# Fitting a helical minibinder to a DUF6455 domain

How can a small protein cover a surface where oily side chains lie among charged and polar ones? Burying hydrocarbon is generally favorable, but a polar group that loses its water needs a new partner. This is the problem posed by a largely helical site on our target, a DUF6455 domain-containing protein from Hyphomicrobiales.

Target sequence: MRIPDIFQRMTWRADLMEAMIRKLGLSGQIRHLRDTAQVMGNAAHRCLNCEQPDACQEWLARENSPRHPPGYCRNREFFERIIAETEADTRVSSSS

Starting binder, with 77 residues and three helices: MFKKLKKIIKEEKKEFKEELKKLGIKDPKKILTEFTKFLKKILKFLAEFTKNEEEFEKNFKKFIKRTKKKVRKEIKK

Predicted starting complex, target first:
């Protein structure tokens, strides 16, 4: 393995993780998590070990306003939890 | 960004340089440059979500150590 390739692959995955979070619109909800540094560090680690960055890149290019991550995403459970919490918060408004 | 981000990167770069020397890497400059570029990118992004500097320092140092281990393992291949 050539050393520059290692960092290129890691940087590629980091860019994809950032783009995924932005495209799913999750930045605000993530800031409200307990232990955000630990949670995000673990999420980044999962993404850096992802074996499907090309599928992720194509998905990001193809999708305009996705509501859910792709099924192969190693952070799928993490993102789905954030999405569910976001939807629950928007439903909290009852009789005004 | 946090002042601690610059300090963390500087310390980890220094440590990584010594680790690379122990592995027999004679010219670590390019590796250290790429390592630094990667760290600046990922930690700047991760820091956007962190409100607590102590939490940031602890957990992102841990993340950096995991990254160095991954790179060292790849070098040995």

No experiments stand behind these structures or binding outcomes; all are computed predictions. Each mutant is made from, and compared with, the best design so far, called the working design. Residues belong to the binder unless labelled as the target's.

## 1. E48→Q and F49→G

Q: On helix 2, E48 forms salt bridges with target R22 and R31, while F49 rests against target S27, I30, R31 and M40. How does predicted affinity respond to E48→Q with F49→G?

A: It falls. Q48 makes a backbone hydrogen bond to target T36 but no salt bridges, and G49 only grazes the target. Losing the ring probably leaves a gap, though either change could contribute.

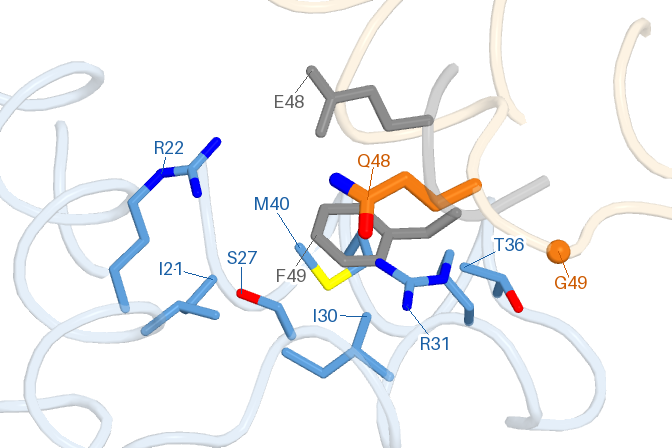
F49→G and E48→Q, with old side chains gray, new ones orange and target residues, including R22, R31 and M40, blue. Each close-up shows one of several predicted models, with close polar atoms joined by dashes; the text follows the consensus of the predictions, so the two can differ.

## 2. E48→M and F49→W

Q: Starting from those same salt bridges and ring contacts, is a mutant with E48→M and F49→W likely to gain or lose affinity?

A: It is predicted to lose affinity. W49 keeps the old ring's partners and adds target I21, while M48 retains only a backbone hydrogen bond to target R31. An oversized ring or the lost charge may outweigh the extra contact.

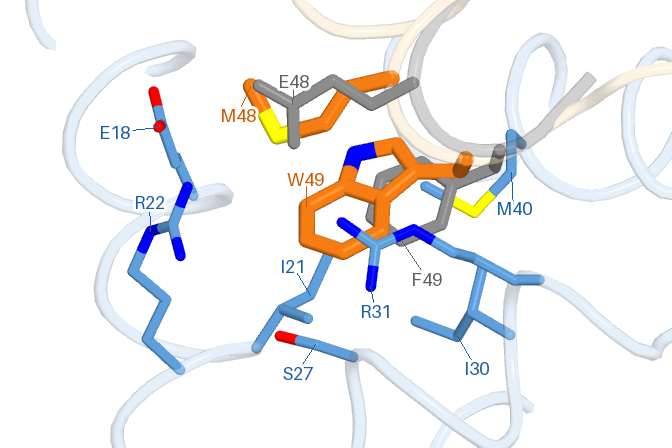
F49→W and E48→M beside target I21, R22, R31 and M40.

## 3. A47→G and T50→S

Q: A47 on helix 2 has no lasting target contact, and loop residue T50 just brushes target A37. Are A47→G and T50→S a help, a hindrance or neither?

A: Neither, by prediction. G47 and S50 make no consistent contact, so little seems to have been at stake.

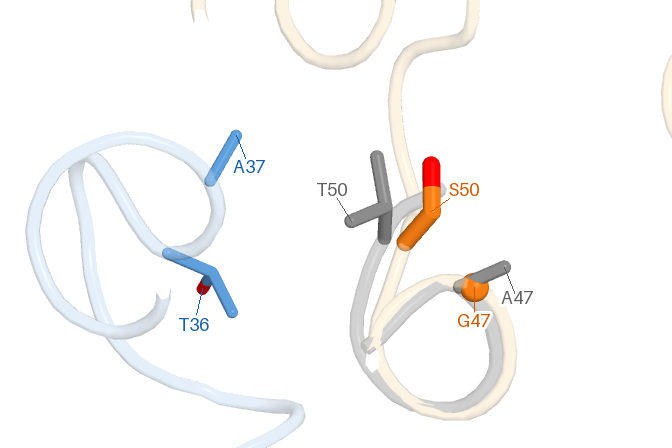
T50→S and A47→G near target T36 and A37.

## 4. F49→E, F60→W and R66→A

Q: F49 lies against target I30 and M40. On helix 3, F60 is outside the interface, while R66 hydrogen-bonds to target N42 and touches target H45. Do F49→E, F60→W and R66→A leave the target bound more firmly?

A: No, far less firmly in the prediction. No reliable binding arrangement emerges, so contacts cannot explain the result. Putting a charge against oily residues is one plausible cause.

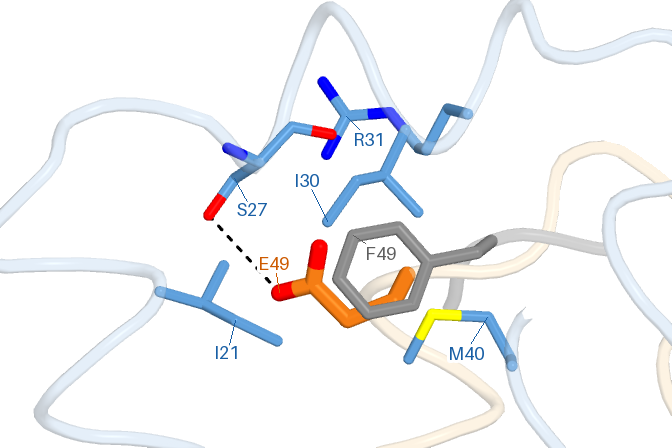
F49→E with target I21, S27, I30, R31 and M40.

## 5. N59→H

Q: N59 on helix 3 sits against target A37 and Q38. What does N59→H do to predicted affinity?

A: It holds steady. Histidine meets the same residues, suggesting that either polar side chain serves.

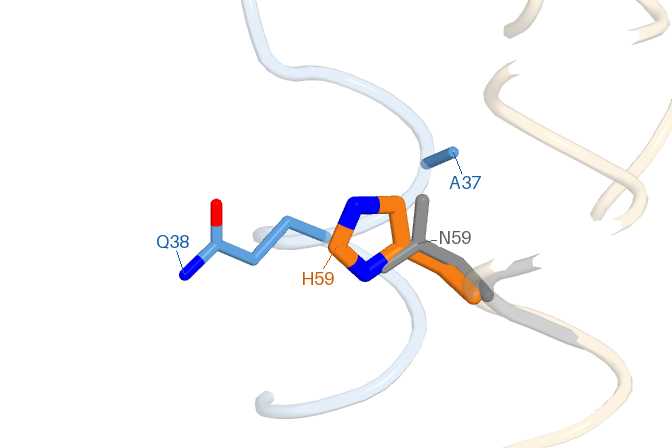
N59→H beside target A37 and Q38.

## 6. K70→M

Q: K70 on helix 3 touches target M10 and hydrogen-bonds to target N49. Should K70→M gain or lose affinity?

A: Likely neither; predicted affinity holds. Methionine keeps target M10 and trades the hydrogen bond for contact with target L48, apparently an even exchange.

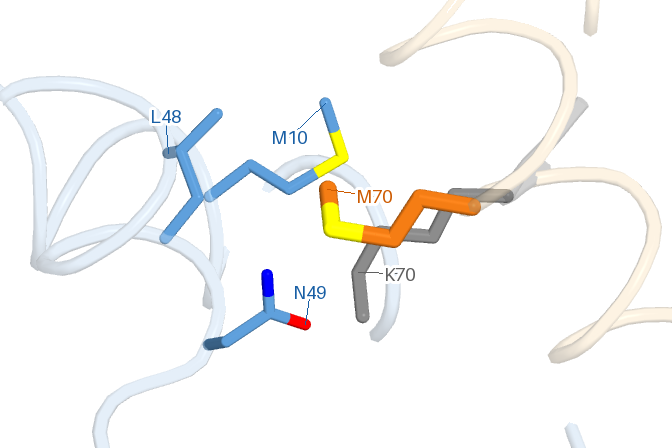
K70→M with target M10, L48 and N49.

## 7. K68→M

Q: K68 on helix 3 has no regular partner on the target. Is K68→M a help, a hindrance or neither?

A: A predicted help, and this mutant becomes the working design. M68 reaches target F7, as does F16 from helix 1, while E34 shifts from target F7 to target P4. A more hydrophobic enclosure for that ring probably explains the gain, which comes despite E48 losing its salt bridge to target R31.

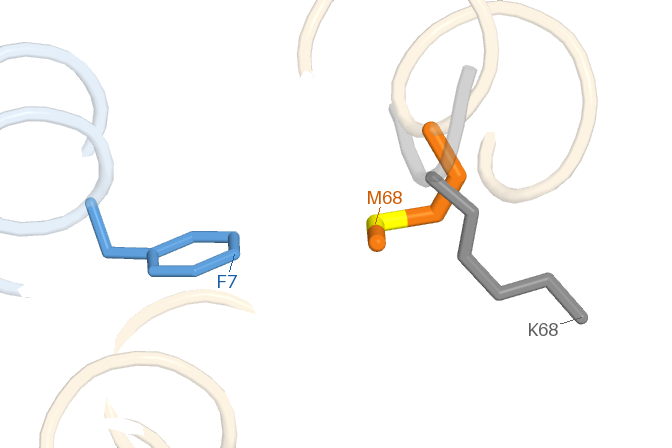
K68→M beside target F7.

## 8. L43→A and F49→Y

Q: L43 on helix 2 makes no sustained contact, and F49 still meets target S27, I30, R31 and M40. With L43→A and F49→Y, is the target held more firmly?

A: Yes, predicted binding is firmer, and both changes carry forward. Y49 preserves the packing and adds a hydrogen bond to target S27 and a backbone one to target T36. E48 regains its salt bridge with target R31. A ring with a polar tip seems suited to this mixed patch, although L43→A may contribute.

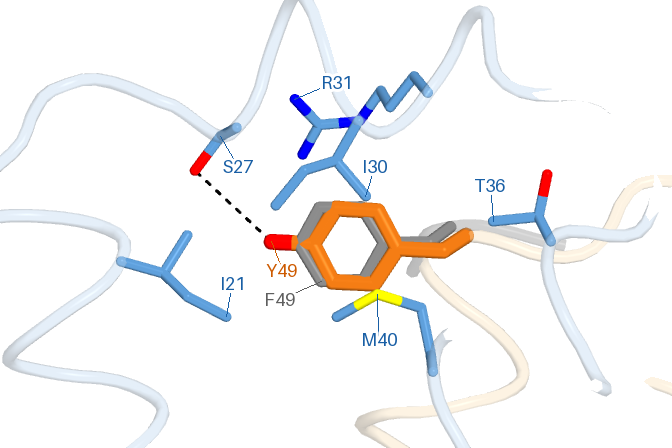
F49→Y among target S27, I30, R31, T36 and M40.

## 9. F35→M, E48→L and Y49→E

Q: On helix 2, F35 touches target F7, E48 pairs with target R31 near the like-charged target E18, and Y49 both packs and hydrogen-bonds. How do F35→M, E48→L and Y49→E affect predicted affinity?

A: It falls. M35 still meets target F7, but L48 has no steady partner and E49 touches only target R31. Losing tyrosine's contacts is a likely cause, though not an isolated one.

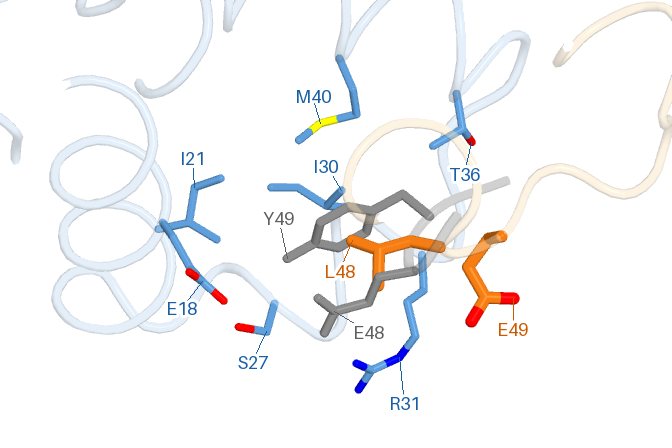
Y49→E and E48→L with target E18, S27, R31 and M40.

## 10. F35→N and F63→A

Q: F35 meets target F7, and F63 on helix 3 covers target G41, A44, H45 and L48. Is affinity likely to be gained or lost with F35→N and F63→A?

A: A large loss is predicted. N35 stays against target F7, but A63 no longer reaches the target. The small target residues G41 and A44 probably leave room that a large ring fills. Polar asparagine beside target F7 may add to the cost.

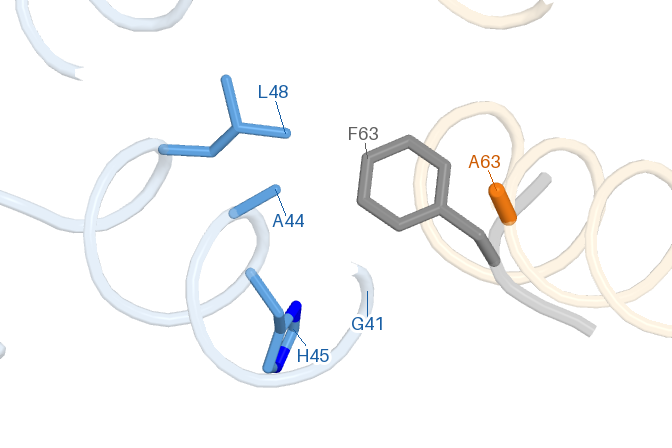
F63→A opposite target G41, A44, H45 and L48.

## 11. I31→L, E48→W and R66→S

Q: I31 on helix 2 touches target I3 and P4, E48 pairs with target R31, and R66 hydrogen-bonds to target N42 and H45. What is the verdict on I31→L, E48→W and R66→S?

A: A hindrance to predicted binding. L31 adds target F7, but W48 only skims target R31, and S66 touches target H45 without either hydrogen bond. The lost polar contacts may outweigh the added packing.

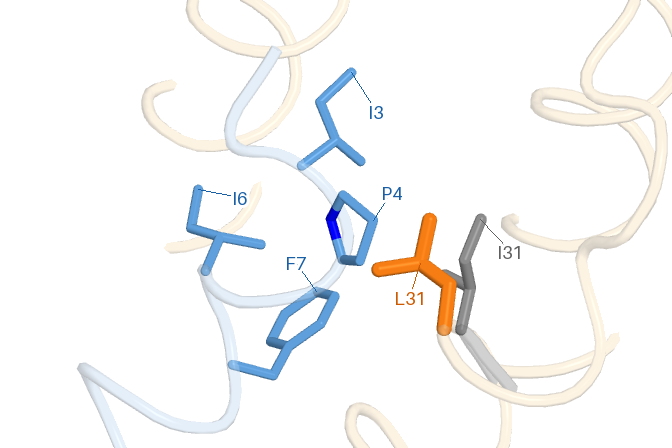
I31→L near target I3, P4, I6 and F7.

## 12. K30→E, E55→K and N59→H

Q: K30 on helix 2 touches target P4. On helix 3, E55 meets target A37 near the negative target D35, and N59 contacts target A37 and Q38. Do K30→E, E55→K and N59→H give a firmer hold?

A: Yes, the modelled hold is firmer, and all three join the working design. E30 forms a salt bridge with target R2, K55 forms one with target D35, and H59 keeps asparagine's partners. Since N59→H alone is neutral in mutant 5, one or both charge reversals probably account for the gain.

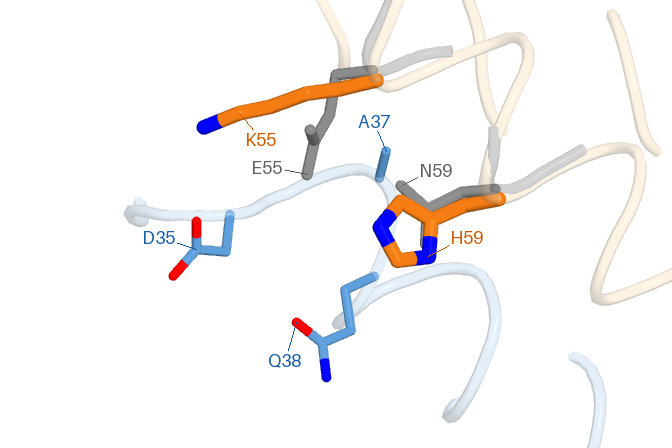
E55→K and N59→H with target D35, A37 and Q38.

## 13. E34→Q, I42→L and T50→D

Q: On helix 2, E34 touches target P4 and hydrogen-bonds to target Q8, while I42 grazes target A14. T50 now rests on target A37. Where does predicted affinity go with E34→Q, I42→L and T50→D?

A: It falls sharply. Q34 keeps its packing without the hydrogen bond, L42 loses touch, and Y49 loses its backbone hydrogen bond to target T36. D50 puts a charge against nonpolar target A37, which may be costly, but these modest shifts do not fully explain so large a drop.

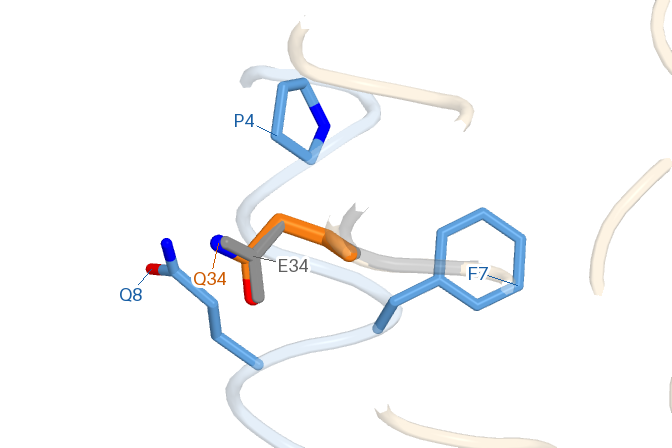
E34→Q beside target P4, F7 and Q8.

## 14. E30→L

Q: E30 pairs with target R2 and touches target P4. Would you expect E30→L to gain or lose affinity?

A: Probably neither; computed affinity holds. Leucine keeps only the contact with target P4. The salt bridge thus looks dispensable, hinting that mutant 12 owes more to K55, or to removing K30.

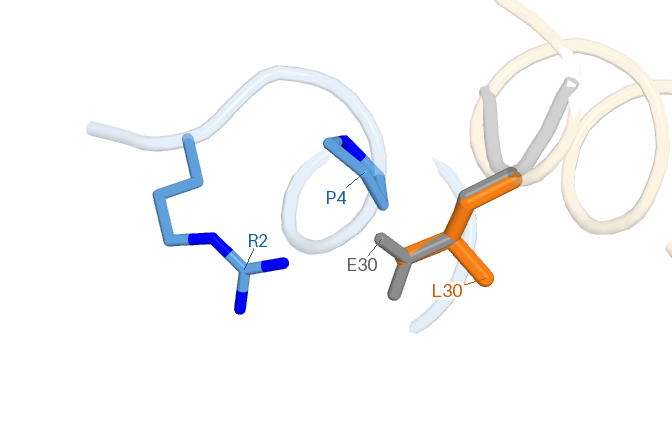
E30→L with target R2 and P4.

## 15. E11→K, E48→S and E74→I

Q: E11 on helix 1 is outside the interface, E48 pairs with target R31, and E74 on helix 3 brushes target I6. Do E11→K, E48→S and E74→I help or hinder?

A: Neither, really, in the prediction. K11 stays uninvolved, S48 makes a backbone hydrogen bond to target R31, and I74 settles against target I6. Either the salt bridge matters little, or new contacts and less repulsion from target E18 compensate.

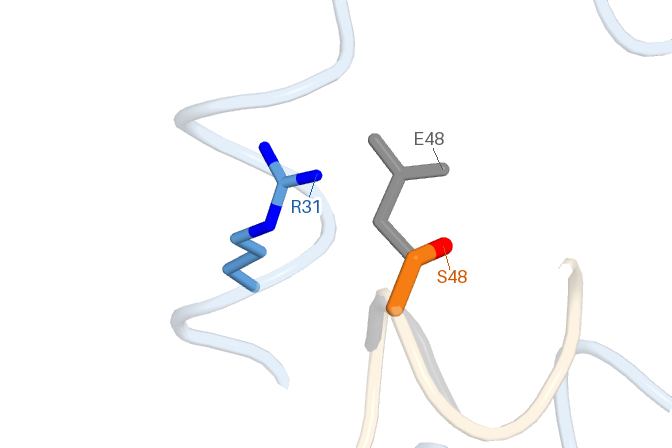
E48→S beside target R31.

## 16. F38→L and E48→Y

Q: F38 on helix 2 lies among target F7, M10 and L48, and E48 pairs with target R31. Is the target bound more firmly after F38→L and E48→Y?

A: No, about as firmly, by prediction. L38 retains target M10 and L48, while Y48 leans on target R31 and makes a backbone hydrogen bond to it. Leucine seems to preserve enough oily contact, at least alongside Y48.

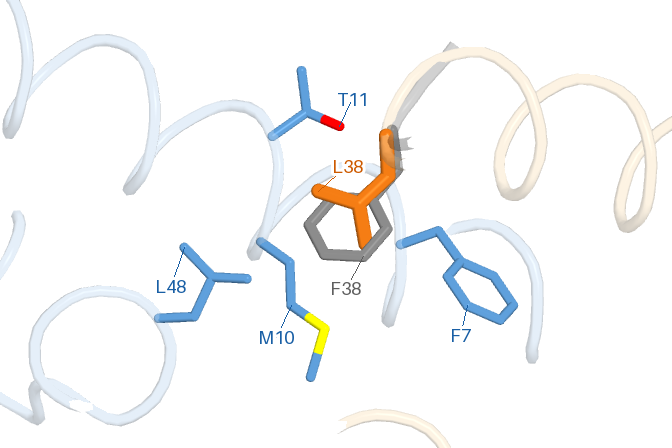
F38→L among target F7, M10, T11 and L48.

## 17. F38→H, E48→Y and H59→Q

Q: F38 and E48 start with those same partners, and H59 meets target A37 and Q38. What happens to predicted affinity with F38→H, E48→Y and H59→Q?

A: It falls. H38 keeps the old contacts and hydrogen-bonds to target T11, Y48 touches target R31, and Q59 keeps histidine's neighbors. Elsewhere, M68 loses target F7 and K70 loses its hydrogen bond to target N49. Since mutant 16 tolerates E48→Y, a polar histidine in oily surroundings is the leading suspect, though H59→Q may matter.

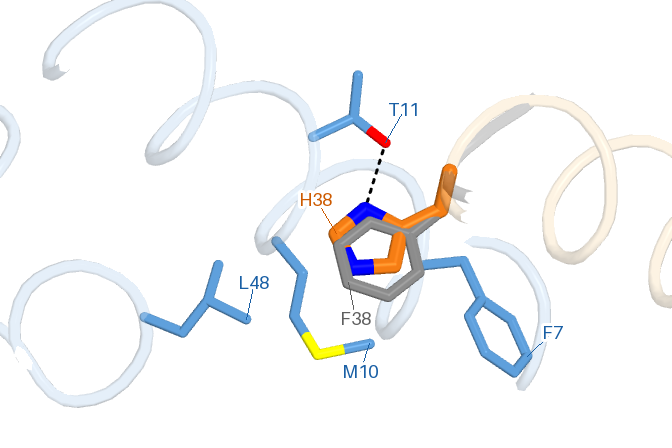
F38→H among target F7, M10, T11 and L48.

## 18. I31→P

Q: I31 rests against target I3 and P4. Is I31→P likely to gain or lose affinity?

A: Likely neither; predicted affinity holds. P31 keeps both contacts, and F16 now reaches target I3. Proline often breaks helices, but this position is near the start of helix 2, where it is probably easier to accommodate.

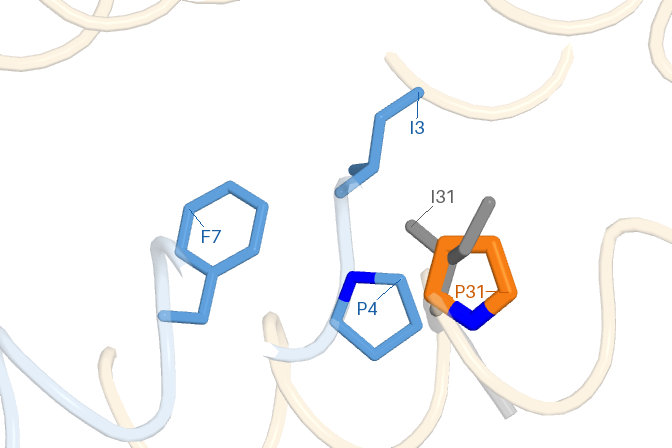
I31→P near target I3, P4 and F7.

## What this target wants from a binder

The best design overall is mutant 12, carrying K30→E, L43→A, F49→Y, E55→K, N59→H and K68→M. Its predicted binding is far better than the starting binder's, and its interface is modelled with confidence.

Final sequence: MFKKLKKIIKEEKKEFKEELKKLGIKDPKEILTEFTKFLKKIAKFLAEYTKNEEKFEKHFKKFIKRTMKKVRKEIKK

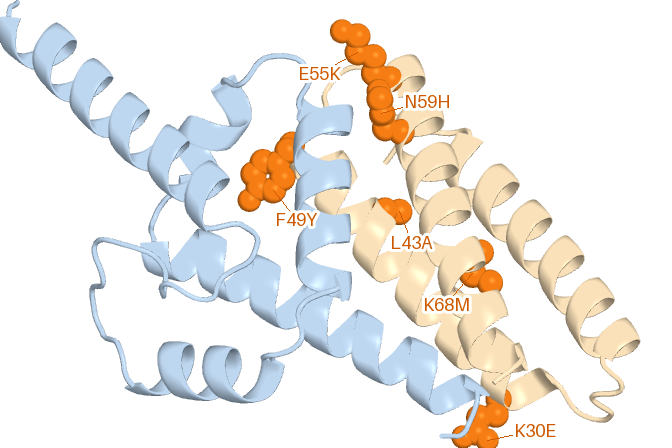
The final complex, with the target pale blue, the binder pale orange and side chains that differ from the start as orange spheres.

The predictions favor a broad hydrophobic face on helices 2 and 3. F35, F38, M68 and V71, joined by F16, surround target F7, and K68→M is the only gain traced to a single change. F45 and L46 cover target M40, while F63 supplies a large ring against target A44, H45 and L48. At position 49, tyrosine appears to fit best, combining packing with hydrogen bonds.

Around this core, the predictions favor a positive residue at 55 facing target D35, and keeping the hydrogen bonds of E34 and R66. Positions 30, 31, 48, 59 and 70 each accept at least one alternative.

Predicted losses accompany glycine, glutamate or tryptophan at 49, polar residues at 35 or 38, short side chains at 63 or 66, and the combination of Q34, L42 and D50. All come from mutants with several changes, so individual blame is uncertain. The safest course they suggest is to keep the core oily and well filled, and to place polar groups where the target offers them a partner.